Researcher: The surface this nanobody covers is a patch of strands and neighbouring loops on the Vibrio UPF0231 protein DLR70_12980.

The target sequence is: MEFEFIKNTLLGEYAVRCNMEHQIVGRWLQEEIGQDLDKLNQVLVLIDKAEQSPAQEFLWTGREISLLVQGDEITVQDNALAYESEHELETDFALYDSESIAACGREDFVALLTQWQSFIQNQGRL

The starting nanobody is: EVQLVESGGGVVQPGGSLRLSCAASGFTLGDYYVYWYRQAAGIERELIASISLPRIIKYVDSVKGRFTISRDNSENTMYLQMNSLRAEDTGLYYCAAQKSGTIRVINNPDYWGQGTLVTVSS

In silico complex, binder last:
């Protein structure tokens, strides 16, 4: 998983870009966490609990994008994708899938979160 | 008083269909994750389908493509549509509900129905 952090110095806003396969991960981090380091810590605690209890599934519910965590796998999923009925056409095209759902390993996700934390705490420097 | 009441179970031939219903009373089902479990003879109760908020839907592999979980919050009812039924689908079917929240261990119901029997036999 590759990512880039951006500070918009004019607006004081922070953005995240991820590689094509993980676009929703960047969107989740930017939109559901943003600069809220208490929420970021809650997610890190959840991931640690999931590692300790690998048979259990943990759900972190966002406004528009949620996390499902089991063992060493994190699934980031758009809430709207889960709402679609059996009769609606869903795309299986990998590019569209990465805009609505992505999976990554625990180590990569924790690295993303800890580097985001450092980026925010360093006021977007680095 | 909180209750979940299943209905719609019965005897059906292989390849047939059934629709199970589960009516909730004493609470607002829309605030809950909803589940269907089944229990075959001599086996522990197993999760077969779930809807979590915000509408995350999952199935166990053995029913994927054949079963459909759904809910109607206006009727306070959840459903399980079962198609292409097989002999191994025979068992007692339970609906269950778990209070939603920002952080949850899912597949951990707070309330259970009493079960409805489904028998698939030729």
């Amino acid at each position: 998983m590759e990512f880039e952090f951006i500070k918009n110095t004019l607006l004081g806003e922070y953005a995240v870009r991820c590689n094509m396969e993980h676009q929703i991960v960047g969107r989740w981090l930017q939109e559901e966490i943003g600069q809220d380091l208490d929420k970021l810590n809650q997610v890190l605690v959840l991931i640690d609990k999931a590692e300790q209890s690998p048979a259990q599934e943990f759900l972190w519910t966002g406004r528009e994008i949620s996390l499902l965590v089991q063992g060493d796998e994190i699934t980031v999923q758009d809430n709207a994708l889960a709402y679609e009925s059996e009769h609606e056409l869903e795309t299986d095209f990998a590019l569209y899938d990465s805009e609505s759902i992505a999976a990554c390993g625990r180590e990569d996700f924790v690295a993303l979160l800890t580097q985001w934390q450092s980026f925010i705490q360093n006021q977007g420097r680095l | 008083e909180v209750q979940l009441v299943e209905s719609g179970g019965g005897v059906v031939q292989p390849g047939g269909s059934l629709r199970l219903s589960c009516a909730a009373s004493g609470f607002t089902l829309g605030d809950y994750y909803v589940y269907w479990y089944r229990q075959a003879a001599g086996i522990e109760r197993e999760l077969i389908a779930s809807i979590s908020l915000p509408r995350i839907i999952k199935y166990v592999d053995s029913v994927k493509g054949r079963f459909t979980i759904s809910r109607d919050n206006s009727e306070n009812t959840m459903y399980l549509q079962m198609n292409s039924l097989r002999a191994e689908d025979t068992g007692l079917y339970y609906c269950a509900a778990q209070k939603s929240g920002t952080i949850r261990v899912i597949n951990n119901p707070d309330y259970w129905g009493q079960g409805t029997l489904v028998t698939v036999s030729s």

Modeller: Numbering runs sequentially along each chain, not by an antibody scheme. The binder's CDR3 pairs backbone to backbone with target Glu57, Leu59 and Thr61, while CDR2 reaches the target loop around Ala82. The structures and binding effects, however plausible, are all computed rather than measured. Each variant is compared with the reference, the best design so far.

Researcher: Does Ile56Leu in the binder bring stronger binding than the start?

Modeller: Yes, stronger binding is predicted, and this becomes the reference. In CDR2, Ile56 grazes target Leu59, Gln77 and Ala82, whereas leucine grazes Leu68 and Gln77. Branching farther from the backbone may bring its methyl groups closer to the nonpolar Leu68.

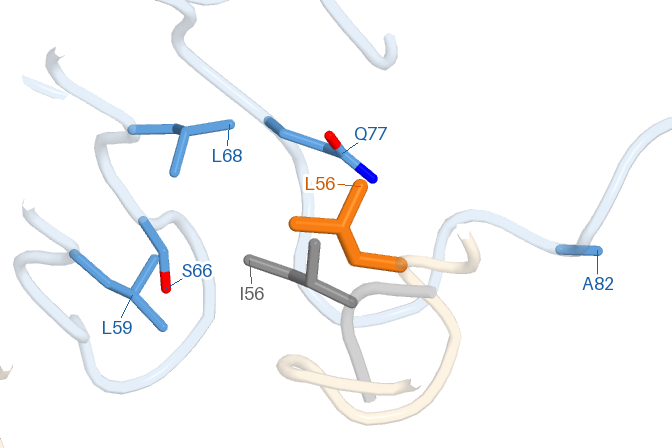
Ile56Leu is shown with the old side chain gray, the new one orange, and target Leu59, Ser66, Leu68, Gln77 and Ala82 blue. Only one of the repeated predictions is pictured each time, with dashes for its possible hydrogen bonds; the text follows the consensus of the predictions, so the two can differ.

Researcher: Does Gln98Ala cost us any binding?

Modeller: Yes, a large loss is predicted. Gln98 in CDR3 has no steady target contact, yet the alanine variant cannot be placed confidently. The glutamine may support the loop's shape.

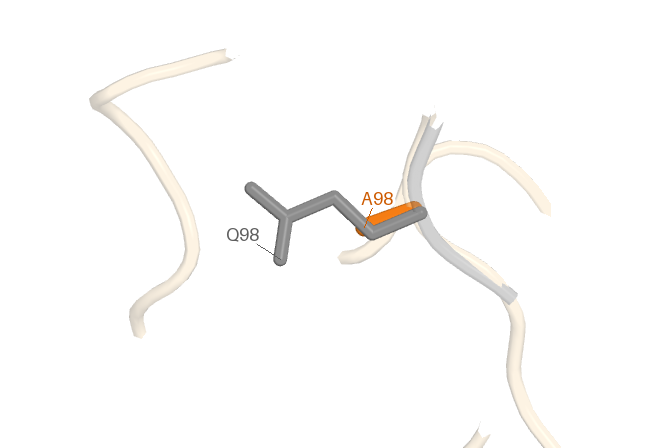
The Gln98Ala variant is laid onto the earlier design's pose, with no target residue near enough to draw.

Researcher: Does Val105Ile lose or gain affinity?

Modeller: It loses predicted affinity. Both side chains at this CDR3 position rest against target Gln56 and Phe58, so the contacts don't explain it. Perhaps the extra carbon fits poorly.

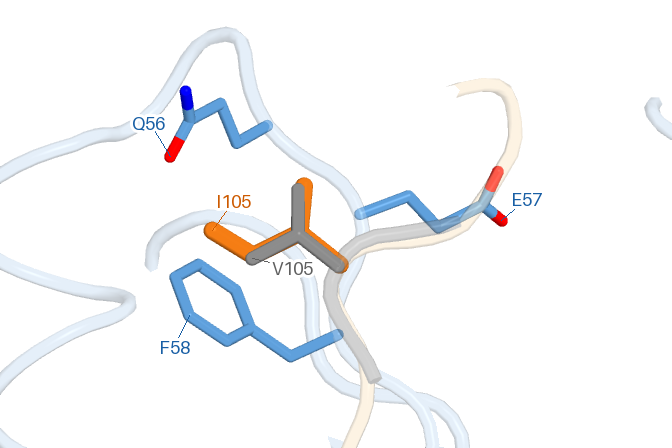
Val105Ile appears beside target Gln56, Glu57 and Phe58.

Researcher: Imagine the reference with only Leu53Gln changed. How would its affinity compare?

Modeller: Computed affinity is comparable, and Leu53 stays. This CDR2 leucine lies against target Leu59 and Ser66, while glutamine only brushes Leu59 and Thr61. Close nonpolar packing seems dispensable here.

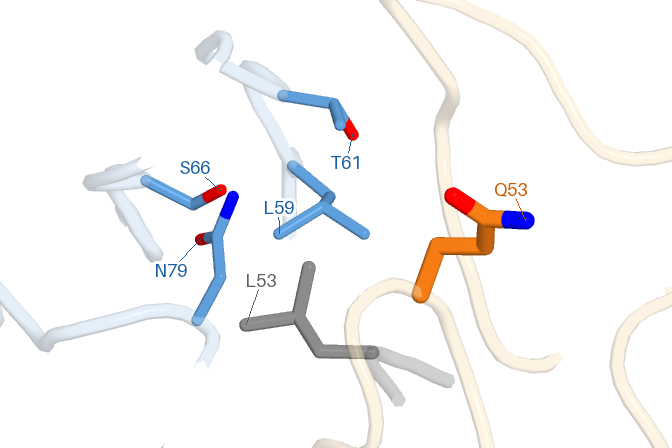
Leu53Gln is drawn with target Leu59, Thr61, Ser66 and Asn79.

Researcher: Do Lys58Arg and Arg104Lys together strengthen binding?

Modeller: Yes, modelled binding is stronger, and both edits enter the reference. Position 58 in CDR2 keeps its salt bridge to target Glu57, and position 104 in CDR3 keeps its backbone hydrogen bond to target Leu59. Binder Asn107 loses its hydrogen bond to Glu57. Arginine's broad charged group may suit that carboxylate better, but neither edit can be credited alone.

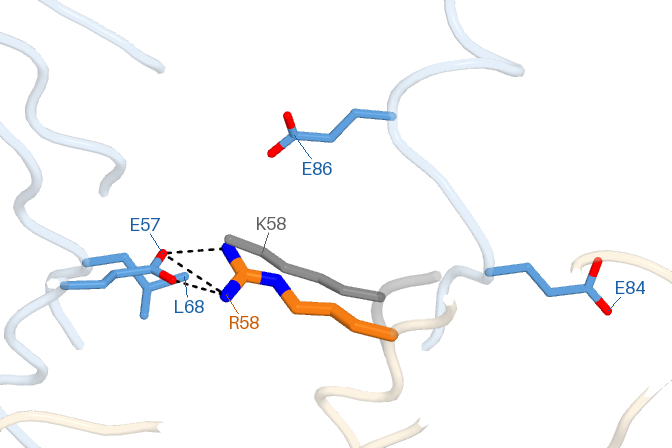
Lys58Arg is shown with target Glu57, Leu68, Glu84 and Glu86.

Researcher: Is there a binding cost to Ser100Pro?

Modeller: Yes, a heavy one is predicted. Neither residue holds a contact with the target, so the cause may be indirect: proline restricts the backbone and could distort CDR3 just before its paired stretch.

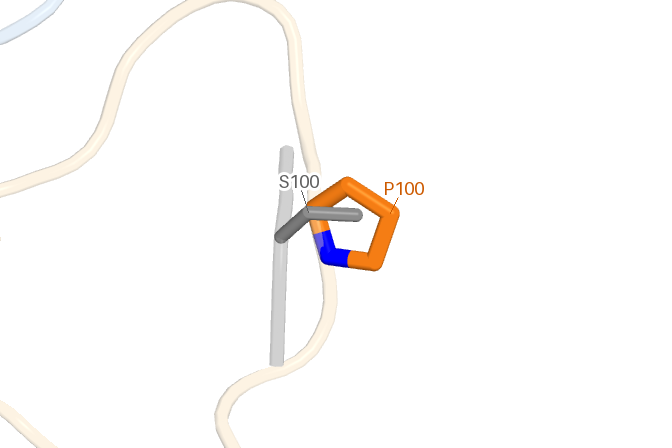
Ser100Pro is shown with no target residue close enough to include.

Researcher: Which way does Lys104Phe move affinity?

Modeller: Predicted affinity falls sharply. Lys104 bonds to target Leu59 through its backbone, and with phenylalanine no reliable binding arrangement emerges. The side chain apparently matters too, perhaps because a flexible, charged one suits this spot better than an aromatic ring.

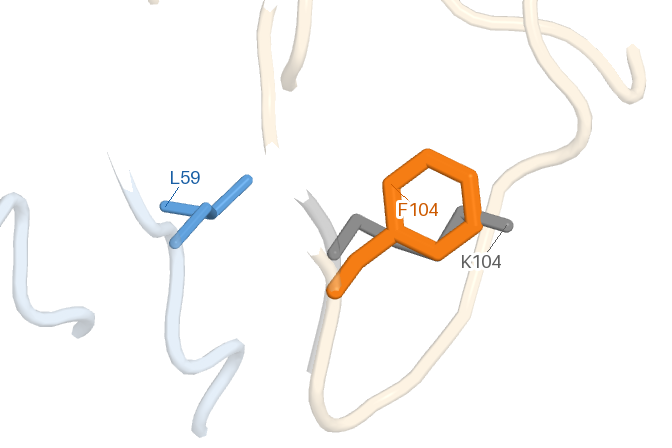
Lys104Phe appears next to target Leu59.

Researcher: Suppose a variant differs from the reference by Arg58Lys and Lys104Leu. How does it compare?

Modeller: Its expected affinity is much lower. The salt bridge to target Glu57 and the backbone bond to target Leu59 both survive, and the new leucine even adds packing against Leu59. The contacts don't account for the drop, and the two edits' effects can't be separated.

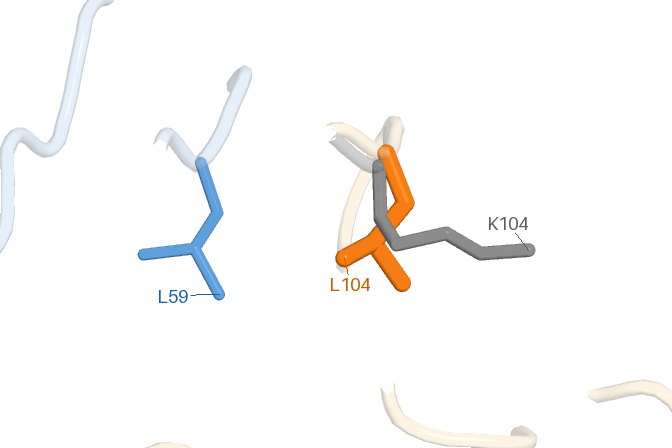
Lys104Leu is drawn alongside target Leu59.

Researcher: Does Tyr33Trp give stronger binding?

Modeller: No, predicted binding weakens greatly. Both rings at this CDR1 position sit against target Leu59. The larger indole may be harder to accommodate, though the contacts show no difference.

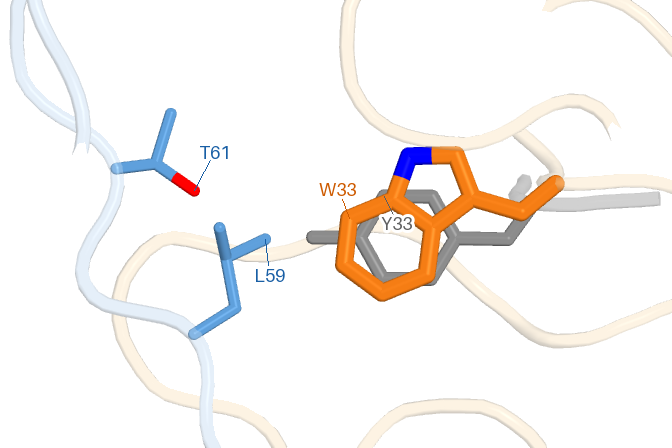
Tyr33Trp is shown near target Leu59 and Thr61.

Researcher: Do we give up any binding with Leu56Val?

Modeller: Yes, a great deal in the prediction. In the current reference, Leu56 nestles against target Leu68. Valine loses that contact and only skims target Gln77 and Tyr83, plausibly because it lacks the reach.

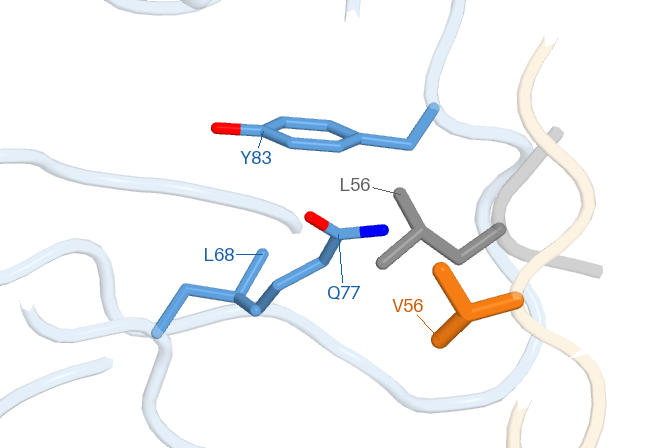
Leu56Val appears with target Leu68, Gln77 and Tyr83.

Researcher: Does Leu56Ile gain or lose affinity?

Modeller: It loses much of its computed affinity. Restoring isoleucine trades the packing against target Leu68 for a faint touch on Gln77. Since leucine and isoleucine are the same size, shape is the likely cause: isoleucine, like valine, branches right beside the backbone.

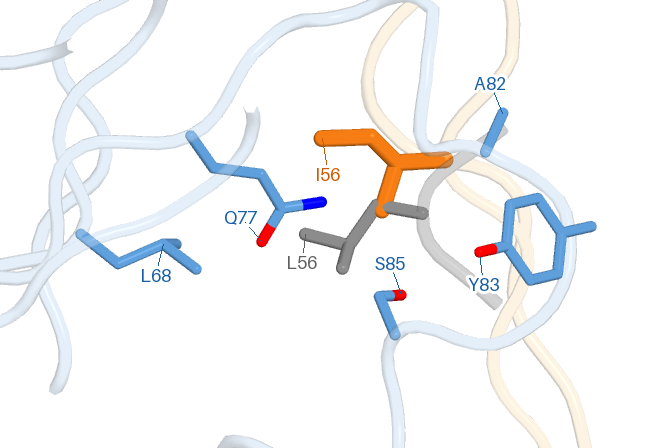
Leu56Ile is drawn among target Leu68, Gln77, Ala82, Tyr83 and Ser85.

Researcher: With Arg58Asn as the only edit, how would affinity compare?

Modeller: It is predicted to be far lower. The short, neutral asparagine loses the salt bridge to target Glu57 and finds no lasting contact of its own. Binder Asn107 regains its hydrogen bond to Glu57, but that appears a poor substitute for the charge pair.

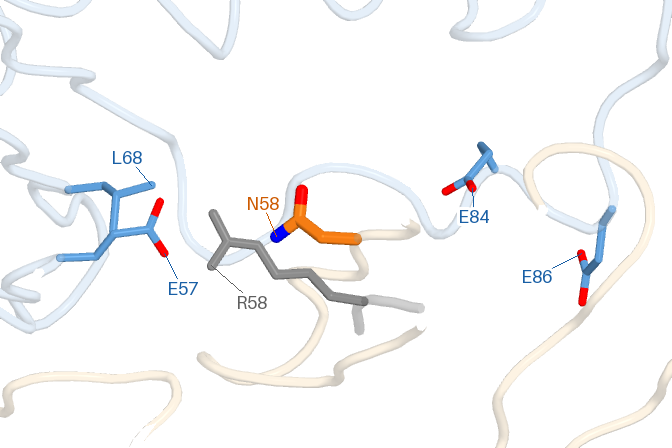
Arg58Asn is shown with target Glu57, Leu68, Glu84 and Glu86.

Researcher: Does Thr102Gln make binding stronger?

Modeller: No, modelled binding roughly matches the reference, which keeps Thr102. Either residue makes the same backbone hydrogen bond from CDR3 to target Thr61, which may explain why exchanging these polar side chains matters little.

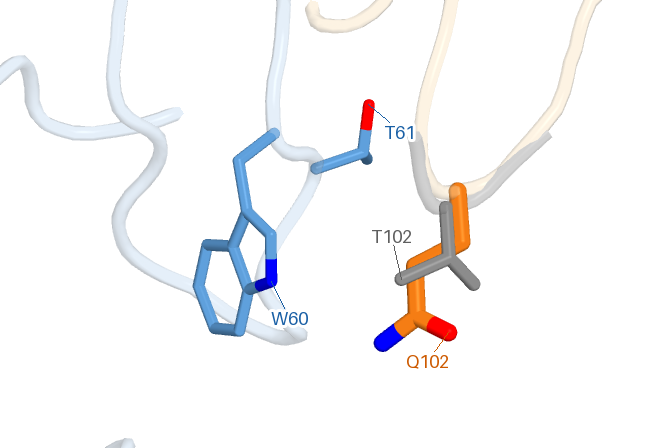
Thr102Gln appears beside target Trp60 and Thr61.

Researcher: Does Ser52Val cost anything in binding?

Modeller: No, it gains predicted binding and becomes the reference. Ser52 in CDR2 has no consistent target contact, while valine lightly touches target Leu59. It may extend the nonpolar cover over that leucine or steady CDR2.

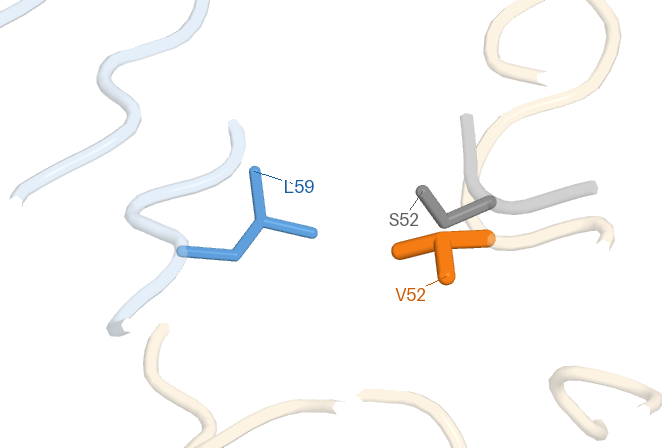
Ser52Val is drawn next to target Leu59.

Researcher: Does affinity rise or fall with Ile106Asn?

Modeller: It falls steeply in the prediction. Ile106 in CDR3 pairs its backbone with target Glu57 and presses against both Glu57 and Leu59. With asparagine, the binder's placement becomes uncertain, suggesting that the nonpolar side chain helps anchor the pairing.

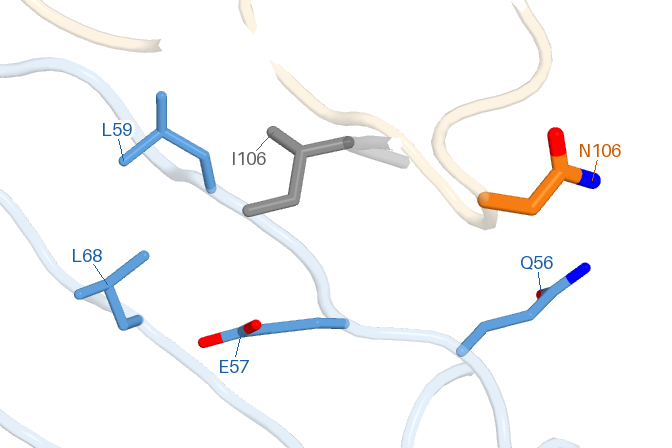
The Ile106Asn variant is laid onto the earlier design's pose, with target Gln56, Glu57, Leu59 and Leu68.

Researcher: Which design comes out best overall?

Modeller: The one carrying Ser52Val, Ile56Leu, Lys58Arg and Arg104Lys. It is predicted to bind far better than the start, and its interface is modelled with confidence.

Its sequence is: EVQLVESGGGVVQPGGSLRLSCAASGFTLGDYYVYWYRQAAGIERELIASIVLPRLIRYVDSVKGRFTISRDNSENTMYLQMNSLRAEDTGLYYCAAQKSGTIKVINNPDYWGQGTLVTVSS

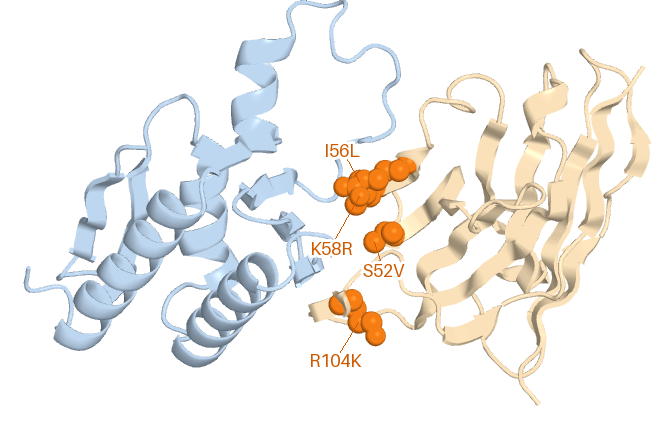
The whole final complex shows the target in pale blue and the binder in pale orange, with side chains that differ from the start as orange spheres.

Researcher: What does this target want from a binder?

Modeller: The predictions favor a CDR3 that runs along the target's strand, with binder residues 102, 104 and 106 bonding through their backbones to target Thr61, Leu59 and Glu57. Nonpolar side chains accompany that pairing: binder Ile103 on target Trp60, Val105 on Phe58, and Ile106 on Leu59.

In CDR2, they favor valine at 52, leucine at 56 to reach target Leu68, and a positive charge at 58 facing target Glu57, best seen as Arg58 combined with Lys104. Binder Arg55 also hydrogen bonds to the target loop at Ala80 and Tyr83, though no variant tests it. Binder positions 53 and 102 each tolerate glutamine.

They disfavor extra bulk at binder positions 33 and 105, valine or isoleucine at 56, asparagine at 58 or 106, and probably hydrophobic side chains at 104. They also favor keeping Gln98 and avoiding proline at 100, although neither position steadily touches the target.